Nanobody design against an HTH luxR-type domain-containing protein

The target was an HTH luxR-type domain-containing protein from unclassified Planctomycetota, possibly a single domain of it: MVFSAKYWDYLKKCWHLTPREIQIAKLVCMGLDNSRIGKKTGISYNTVRAHLVNIFRKMGVKGKAGLILGFIEAIQKTKF

The starting nanobody, numbered sequentially along its chain: EVQLVESGGGLVQAGGSLRLSCVASGIDVSSSRMAWYRQPPGNERDWVATIASDITGYADSVKGRFTVSRDNAKNTLYLQMNSLEPEDTATYYCWDAYNPIWGQGTLVTVSS

A model of the two together, with the target as the first chain:
Amino acid sequence: MVFSAKYWDYLKKCWHLTPREIQIAKLVCMGLDNSRIGKKTGISYNTVRAHLVNIFRKMGVKGKAGLILGFIEAIQKTKF
Amino acid sequence: EVQLVESGGGLVQAGGSLRLSCVASGIDVSSSRMAWYRQPPGNERDWVATIASDITGYADSVKGRFTVSRDNAKNTLYLQMNSLEPEDTATYYCWDAYNPIWGQGTLVTVSS
């Protein structure tokens, strides 16, 4: 599941995600699990989990499905 | 046009309490993902709390002391701040994730 490139800077701004957090969120939207995210970003599995917990708290969502739905909602509402 | 107007800041002694308000227009706070951020003097803005549907989230530094809530009839977001510490001194901003525009904020000063 991939959003248009123009939306990533906007989504980062919506929740003030750090560069690392938006990088990880992109990979979640592509369907990667935490192990593959860690390998692709060069950080440990536990560090990926810590980033995800912080992203979920900032966004007010539960889990990766909530993250993806939150991004979809932000894109939809900014256009109206 | 979306507008967010923060109020309720002021000078308070350590251990005290304040309730901040954020009156929204141009959006429906009940259907948005709303948050509070704060900017301590000379520092960058830090995330404080989020409310989305029936989910709330808090930064570790405020958890247990601050409570975010909303009144949908008044289209208003609240931040109840208890057991205030000098480190809580900052300008506090409300935020709508779907309309990422900053207002002027409201200054909270916590003295020893």

All structures and outcomes here are computed predictions, and none was confirmed by experiment.

Trial 1. A52->G/D54->E altered the binder's CDR2, where A52 rested against target G60 and D54 made no lasting contact. The pair was predicted to tighten the hold on the target and became the reference. G52 only grazed target M59 and G60, while E54 lay along V61 and K62 and hydrogen-bonded to the K62 backbone. Binder S53, E54 and I55 all formed backbone-to-backbone hydrogen bonds with target G60, suggesting a closer fit between the loops, though the changes could not be credited separately.

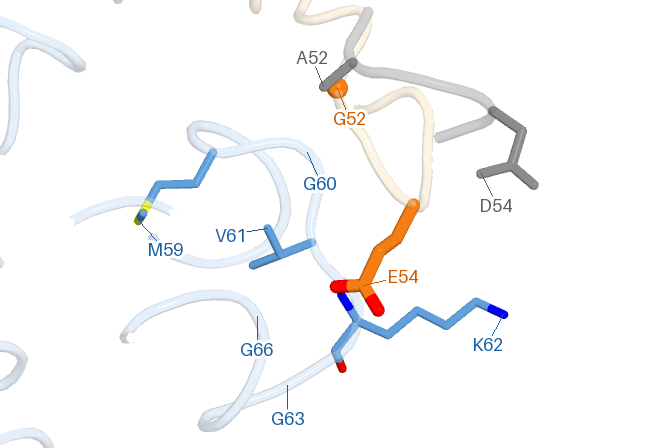
A52->G/D54->E near target M59 to K62, with the old binder laid onto the new pose, old side chains in gray, new ones in orange and target residues in blue. Throughout, dashed lines are the polar contacts of just the one model drawn; the discussion ignores those that don't recur across predictions.

Trial 2. Y98->L replaced a CDR3 tyrosine that lay against the target's helical E73, A74 and K77 and hydrogen-bonded to E73. The change was expected to raise affinity and joined the reference. Leucine touched the same residues without that bond, so the patch probably valued nonpolar fit, against alanine and the carbon stems of the charged residues, above a hydroxyl.

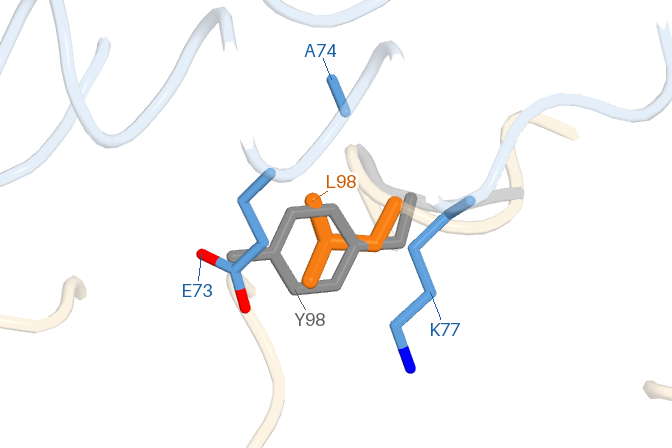
Y98->L beside target E73, A74 and K77.

Trial 3. G52->A restored a methyl group where the binder's glycine only brushed target M59 and G60. If it were adopted, the model predicted, the target would be held far more weakly. A52 and binder R33 pressed against target G60, but S53 and E54 lost their backbone bonds to it, and E54 left V61. Even a methyl apparently kept the loops from meeting closely, so glycine stayed.

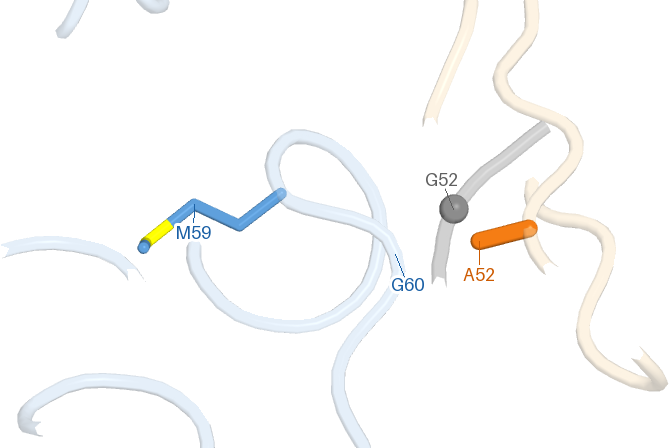
G52->A beside target M59 and G60.

Trial 4. I55->N put an amide in place of the CDR2 isoleucine, which covered target G60, V61 and K62 and shared a backbone hydrogen bond with G60. The predicted hold was looser than the reference's. Asparagine kept the bond but gave up the packing, which suggested that the nonpolar side chain contributed in its own right.

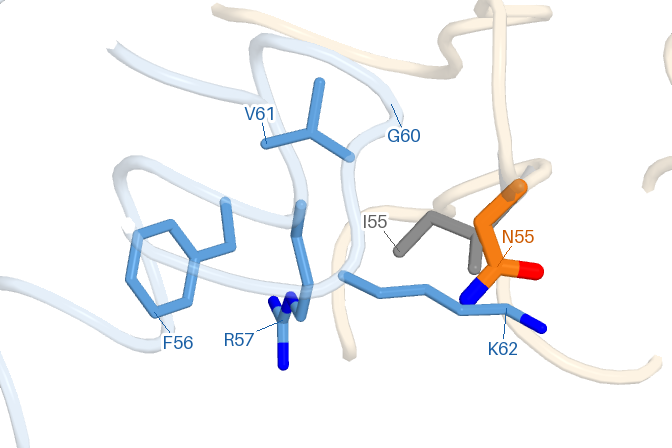
I55->N near target G60, V61 and K62.

Trial 5. E54->D/I55->T shortened neighboring binder residues that both contacted target V61 and K62 and bonded to the G60 backbone. The pair was expected to lower affinity greatly. D54 formed a salt bridge with target K62, T55 touched K62 and bonded to the G60 backbone, and binder R33 gained contacts from M59 to V61. However, the backbone-to-backbone pairing of binder positions 53 to 55 with G60 disappeared, and the new contacts apparently could not replace it.

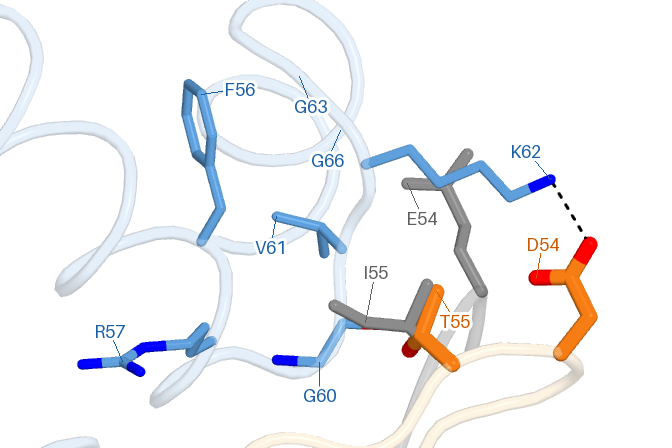
E54->D/I55->T near target G60, V61 and K62.

Trial 6. R33->I/E54->G removed the CDR1 arginine's salt bridge with target E73 and the glutamate side chain lying along target V61 and K62. With both changes, the target was predicted to be held far more weakly. The model could not place this binder reliably, leaving no contacts to interpret and no way to divide the loss between the changes.

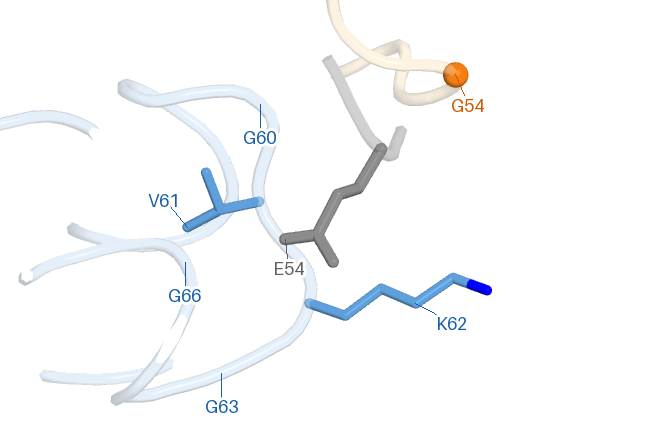
E54->G near target G60, V61 and K62, with the variant laid onto the reference pose.

Trial 7. E54->D alone trimmed a methylene from the binder residue that bonded to the backbone of target G60 and K62 and rested on V61 and K62. It left the modelled hold looser. Aspartate made the same contacts, so they did not explain the decline, though its shorter reach may have strained them. The drop was smaller than in trial 5, implying that I55->T had added to that loss.

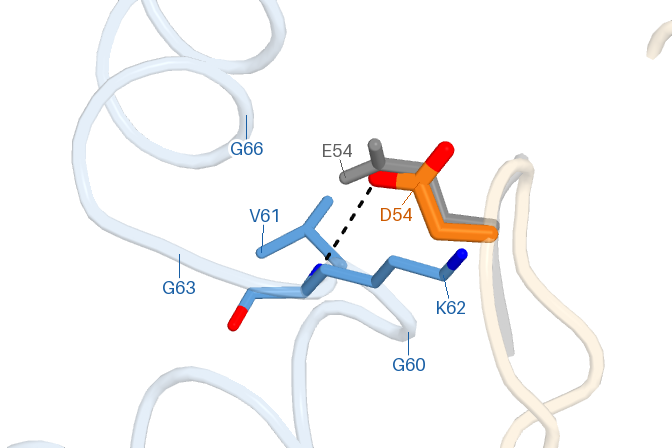
E54->D near target G60, V61 and K62.

Trial 8. E54->L/P100->Y replaced the CDR2 glutamate at target G60 to K62 and a CDR3 proline lying against target Y10 and K13. Affinity was expected to fall sharply. Y100 extended the proline's contacts to target C14, and binder Y37 gained a hydrogen bond to H16. L54, however, made no stable contact, and binder S53 and I55 lost their backbone bonds to G60. The disrupted CDR2 was the likelier cause, although neither change was isolated.

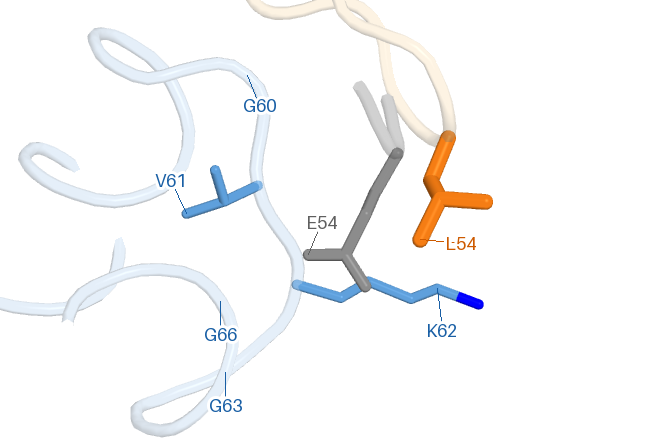
E54->L near target G60, V61 and K62.

Trial 9. S53->G removed the side chain of a CDR2 residue whose backbone hydrogen-bonded to that of target G60. With this change, the target would be held more weakly, according to the prediction. G53 only skimmed G60, although binder R33 gained a bond to the target's M59 backbone and I55 reached R57. Glycine has the atoms needed for the lost bond, so its flexibility may have let the loop drift.

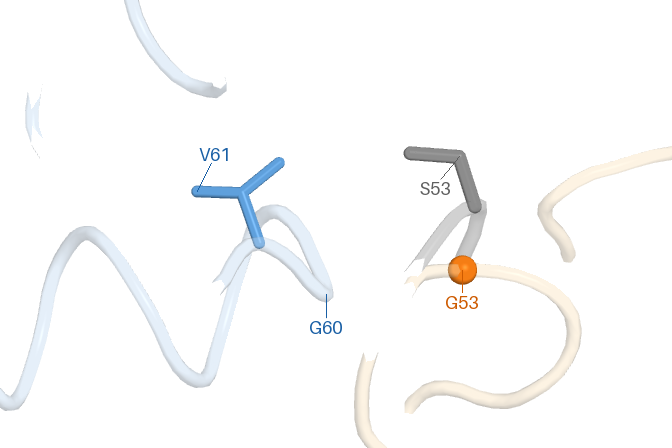
S53->G beside target G60 and V61.

Trial 10. T50->D introduced a negative charge where the CDR2 threonine leaned on target K58 and hydrogen-bonded to its backbone. The predicted hold was far looser than the reference's, and no dependable bound structure emerged. A nearby lysine might seem to invite an acid, but aspartate lacks threonine's hydroxyl donor and methyl group, and its charge may have been costly to bury.

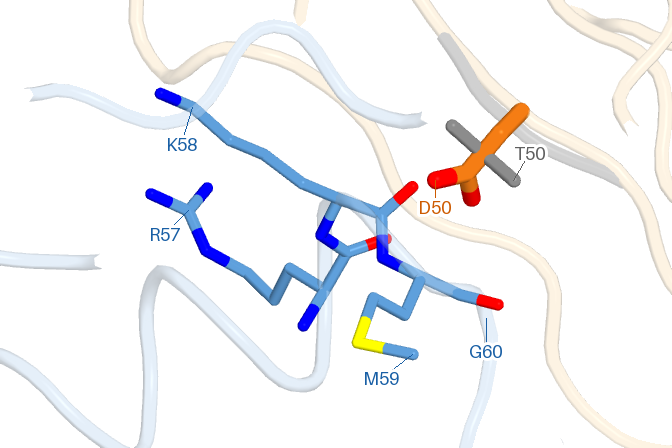
T50->D near target R57 to G60, with the variant laid onto the reference pose.

Trial 11. E54->Y placed an aromatic ring where the binder's glutamate followed target G60, V61 and K62. It was expected to reduce affinity steeply. Y54 touched only K62, binder S53 and I55 lost their backbone bonds to G60, and I55 also left K62. New contacts from binder R33 to target M59 and G60 did not compensate. The ring probably could not reproduce glutamate's slim fit and its bond to the K62 backbone.

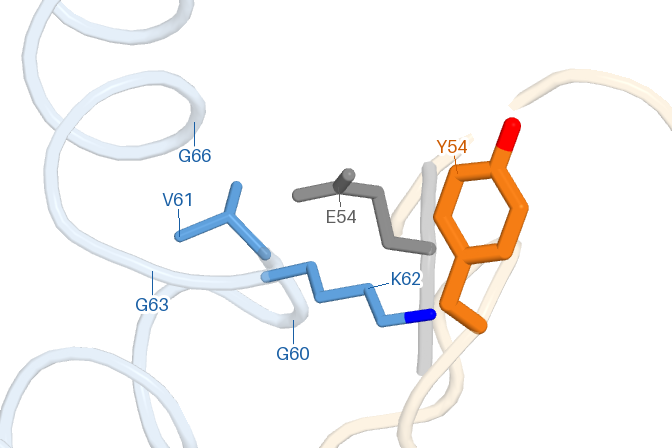
E54->Y near target G60, V61 and K62.

Trial 12. A97->I enlarged a CDR3 residue seated against the target's helical C14 and W15. Were it adopted, the predicted grip on the target would weaken. Isoleucine touched the same residues and reached no others. The contacts offered no explanation, though a bulky, branched side chain may have crowded the site.

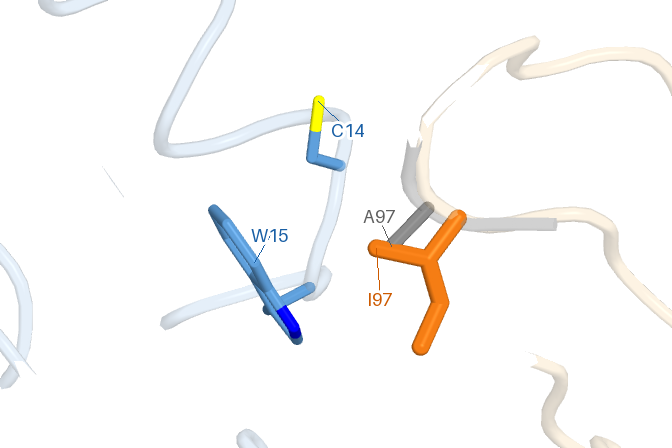
A97->I beside target C14 and W15.

Trial 13. S53->Y put a large ring on the binder serine whose backbone paired with target G60. It left the computed hold looser. Y53 lay against target E73 and hydrogen-bonded to it, and binder R33 gained contacts with W15 and the M59 backbone. As with glycine, however, position 53 lost its bond to G60, which seemed to be worth more than the additions.

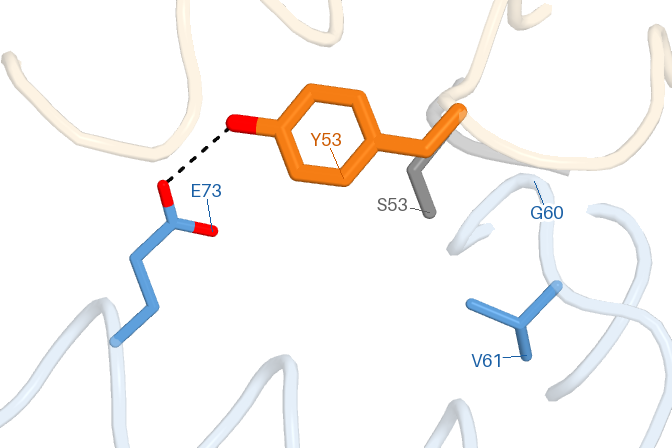
S53->Y among target G60, V61 and E73.

Trial 14. G52->A/L98->Y restored the starting residues at the binder glycine skirting target M59 and G60 and the leucine against E73, A74 and K77. Together they were expected to lower affinity greatly. Y98 regained its bond to E73, and binder R33 added contacts with target W15, M59 and G60. With A52 against G60, binder S53 and E54 again lost their backbone bonds to it. Trial 3 had shown that A52 alone could cause a loss of this order.

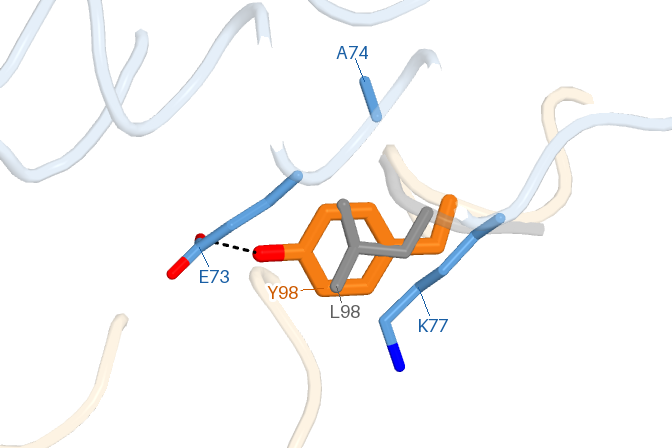
L98->Y beside target E73, A74 and K77.

Trial 15. A97->P put a ring into the CDR3 backbone where alanine met target C14 and W15. With it, the target was predicted to be held about as tightly, and the reference kept alanine. Proline preserved both contacts. Its compact shape apparently suited the site better than isoleucine's, and the loop seemed to tolerate the added rigidity.

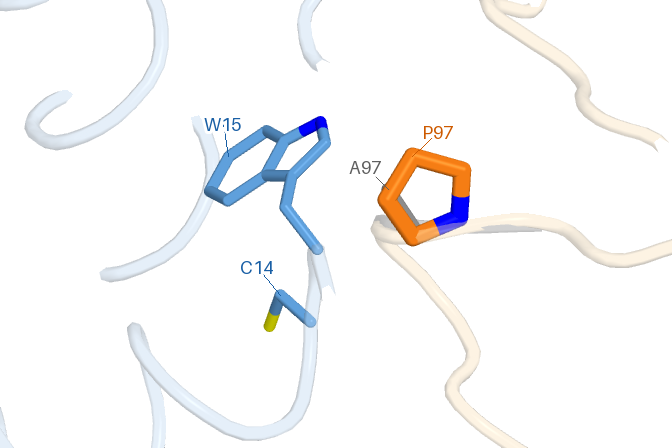
A97->P beside target C14 and W15.

Trial 16. E54->P/P100->G replaced the binder glutamate bonded to target G60 and K62 and the proline resting on target Y10 and K13. The pair left the predicted hold far looser, with no trustworthy placement of the binder. Proline lacks a backbone NH and could have distorted CDR2, while glycine could have slackened CDR3, but the effects were not separable.

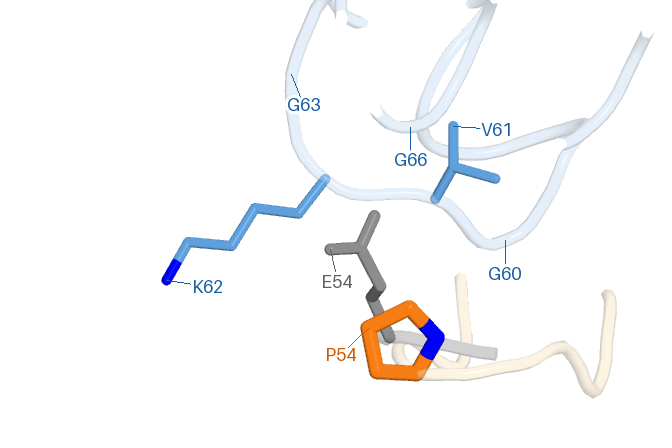
E54->P near target G60, V61 and K62, with the variant laid onto the reference pose.

Trial 17. I55->E charged the binder position that covered target G60, V61 and K62 and bonded to the G60 backbone. It was expected to cut affinity severely. Glutamate retained all these contacts, so they did not account for the loss, and it formed no salt bridge with K62. Taken with the asparagine result, this suggested that the site preferred a nonpolar side chain.

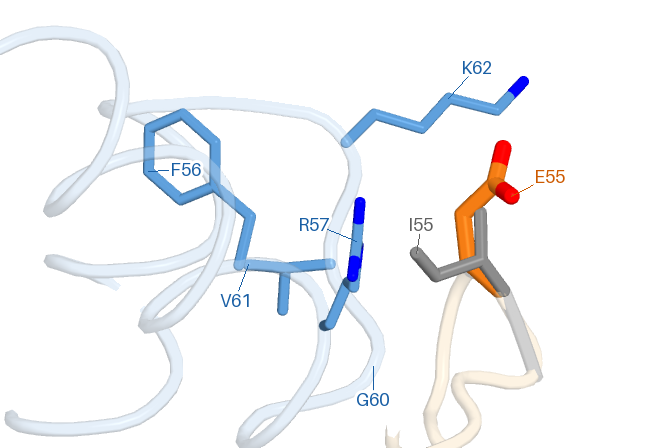
I55->E near target G60, V61 and K62.

Trial 18. R33->I/G52->V replaced the binder arginine paired with target E73 and the glycine passing close to target M59 and G60. Had both been adopted, the target would have been held far more weakly in the model, which found no reliable binding arrangement. Since alanine had already been costly at position 52, valine could plausibly explain much of the loss, leaving the arginine's own worth unresolved.

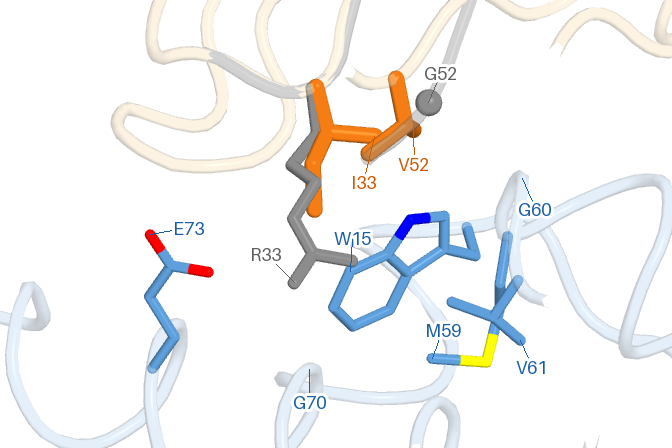
R33->I/G52->V near target W15, M59, G60 and E73, with the variant laid onto the reference pose.

Trial 19. P100->Q replaced the CDR3 proline that lay against the target's helical Y10 and K13. It tightened the predicted hold and was carried forward. Glutamine gave up K13 but stayed against Y10 and hydrogen-bonded to its backbone. Binder L98 gained a bond from its own backbone to Y10 and a contact with W15, and binder T50 reached M59. Exchanging the rigid ring for a hydrogen-bond donor probably let CDR3 settle more closely.

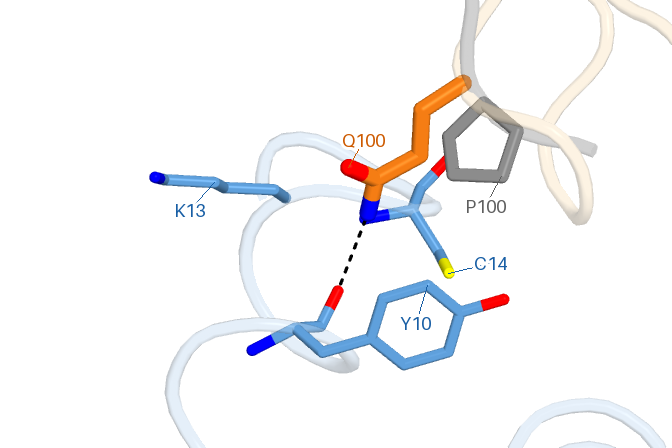
P100->Q beside target Y10, K13 and C14.

The best design carried A52->G/D54->E/Y98->L/P100->Q, had a confidently modelled interface and was predicted to bind far better than the start: EVQLVESGGGLVQAGGSLRLSCVASGIDVSSSRMAWYRQPPGNERDWVATIGSEITGYADSVKGRFTVSRDNAKNTLYLQMNSLEPEDTATYYCWDALNQIWGQGTLVTVSS

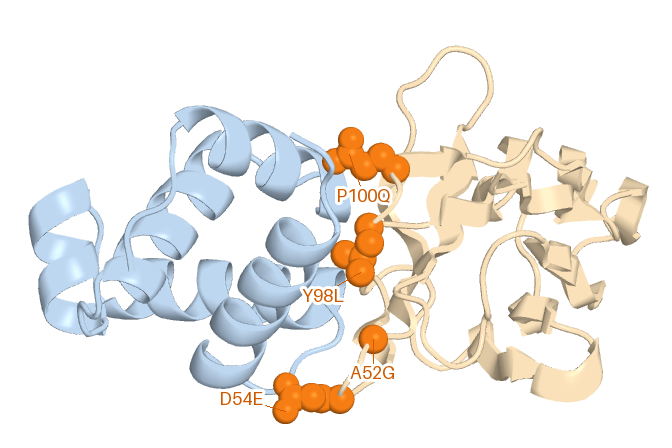
The whole final complex, with the target in pale blue, the binder in pale orange and the side chains that differ from the start as orange spheres.

Above all, the predictions favored close backbone pairing between binder positions 53 to 55 and target G60. This worked best with glycine at 52, serine at 53, glutamate at 54 and nonpolar isoleucine at 55, while threonine at 50 engaged target K58. In CDR3, they favored compact alanine or proline at 97 against target C14 and W15, leucine at 98 against W15, E73, A74 and K77, and glutamine at 100 bonding to Y10.

The modelled interface also rested on binder residues that were never varied: Y37, W95 and W102 around target H16, W47 against R57 and K58, and Y58 and D60 at R57. Binder R33 paired with target E73, but was never changed alone. The predictions disfavored added bulk at binder positions 52 and 53, isoleucine at 97, acids at 50 and 55, and any new side-chain contact gained at the cost of the backbone bonds to target G60.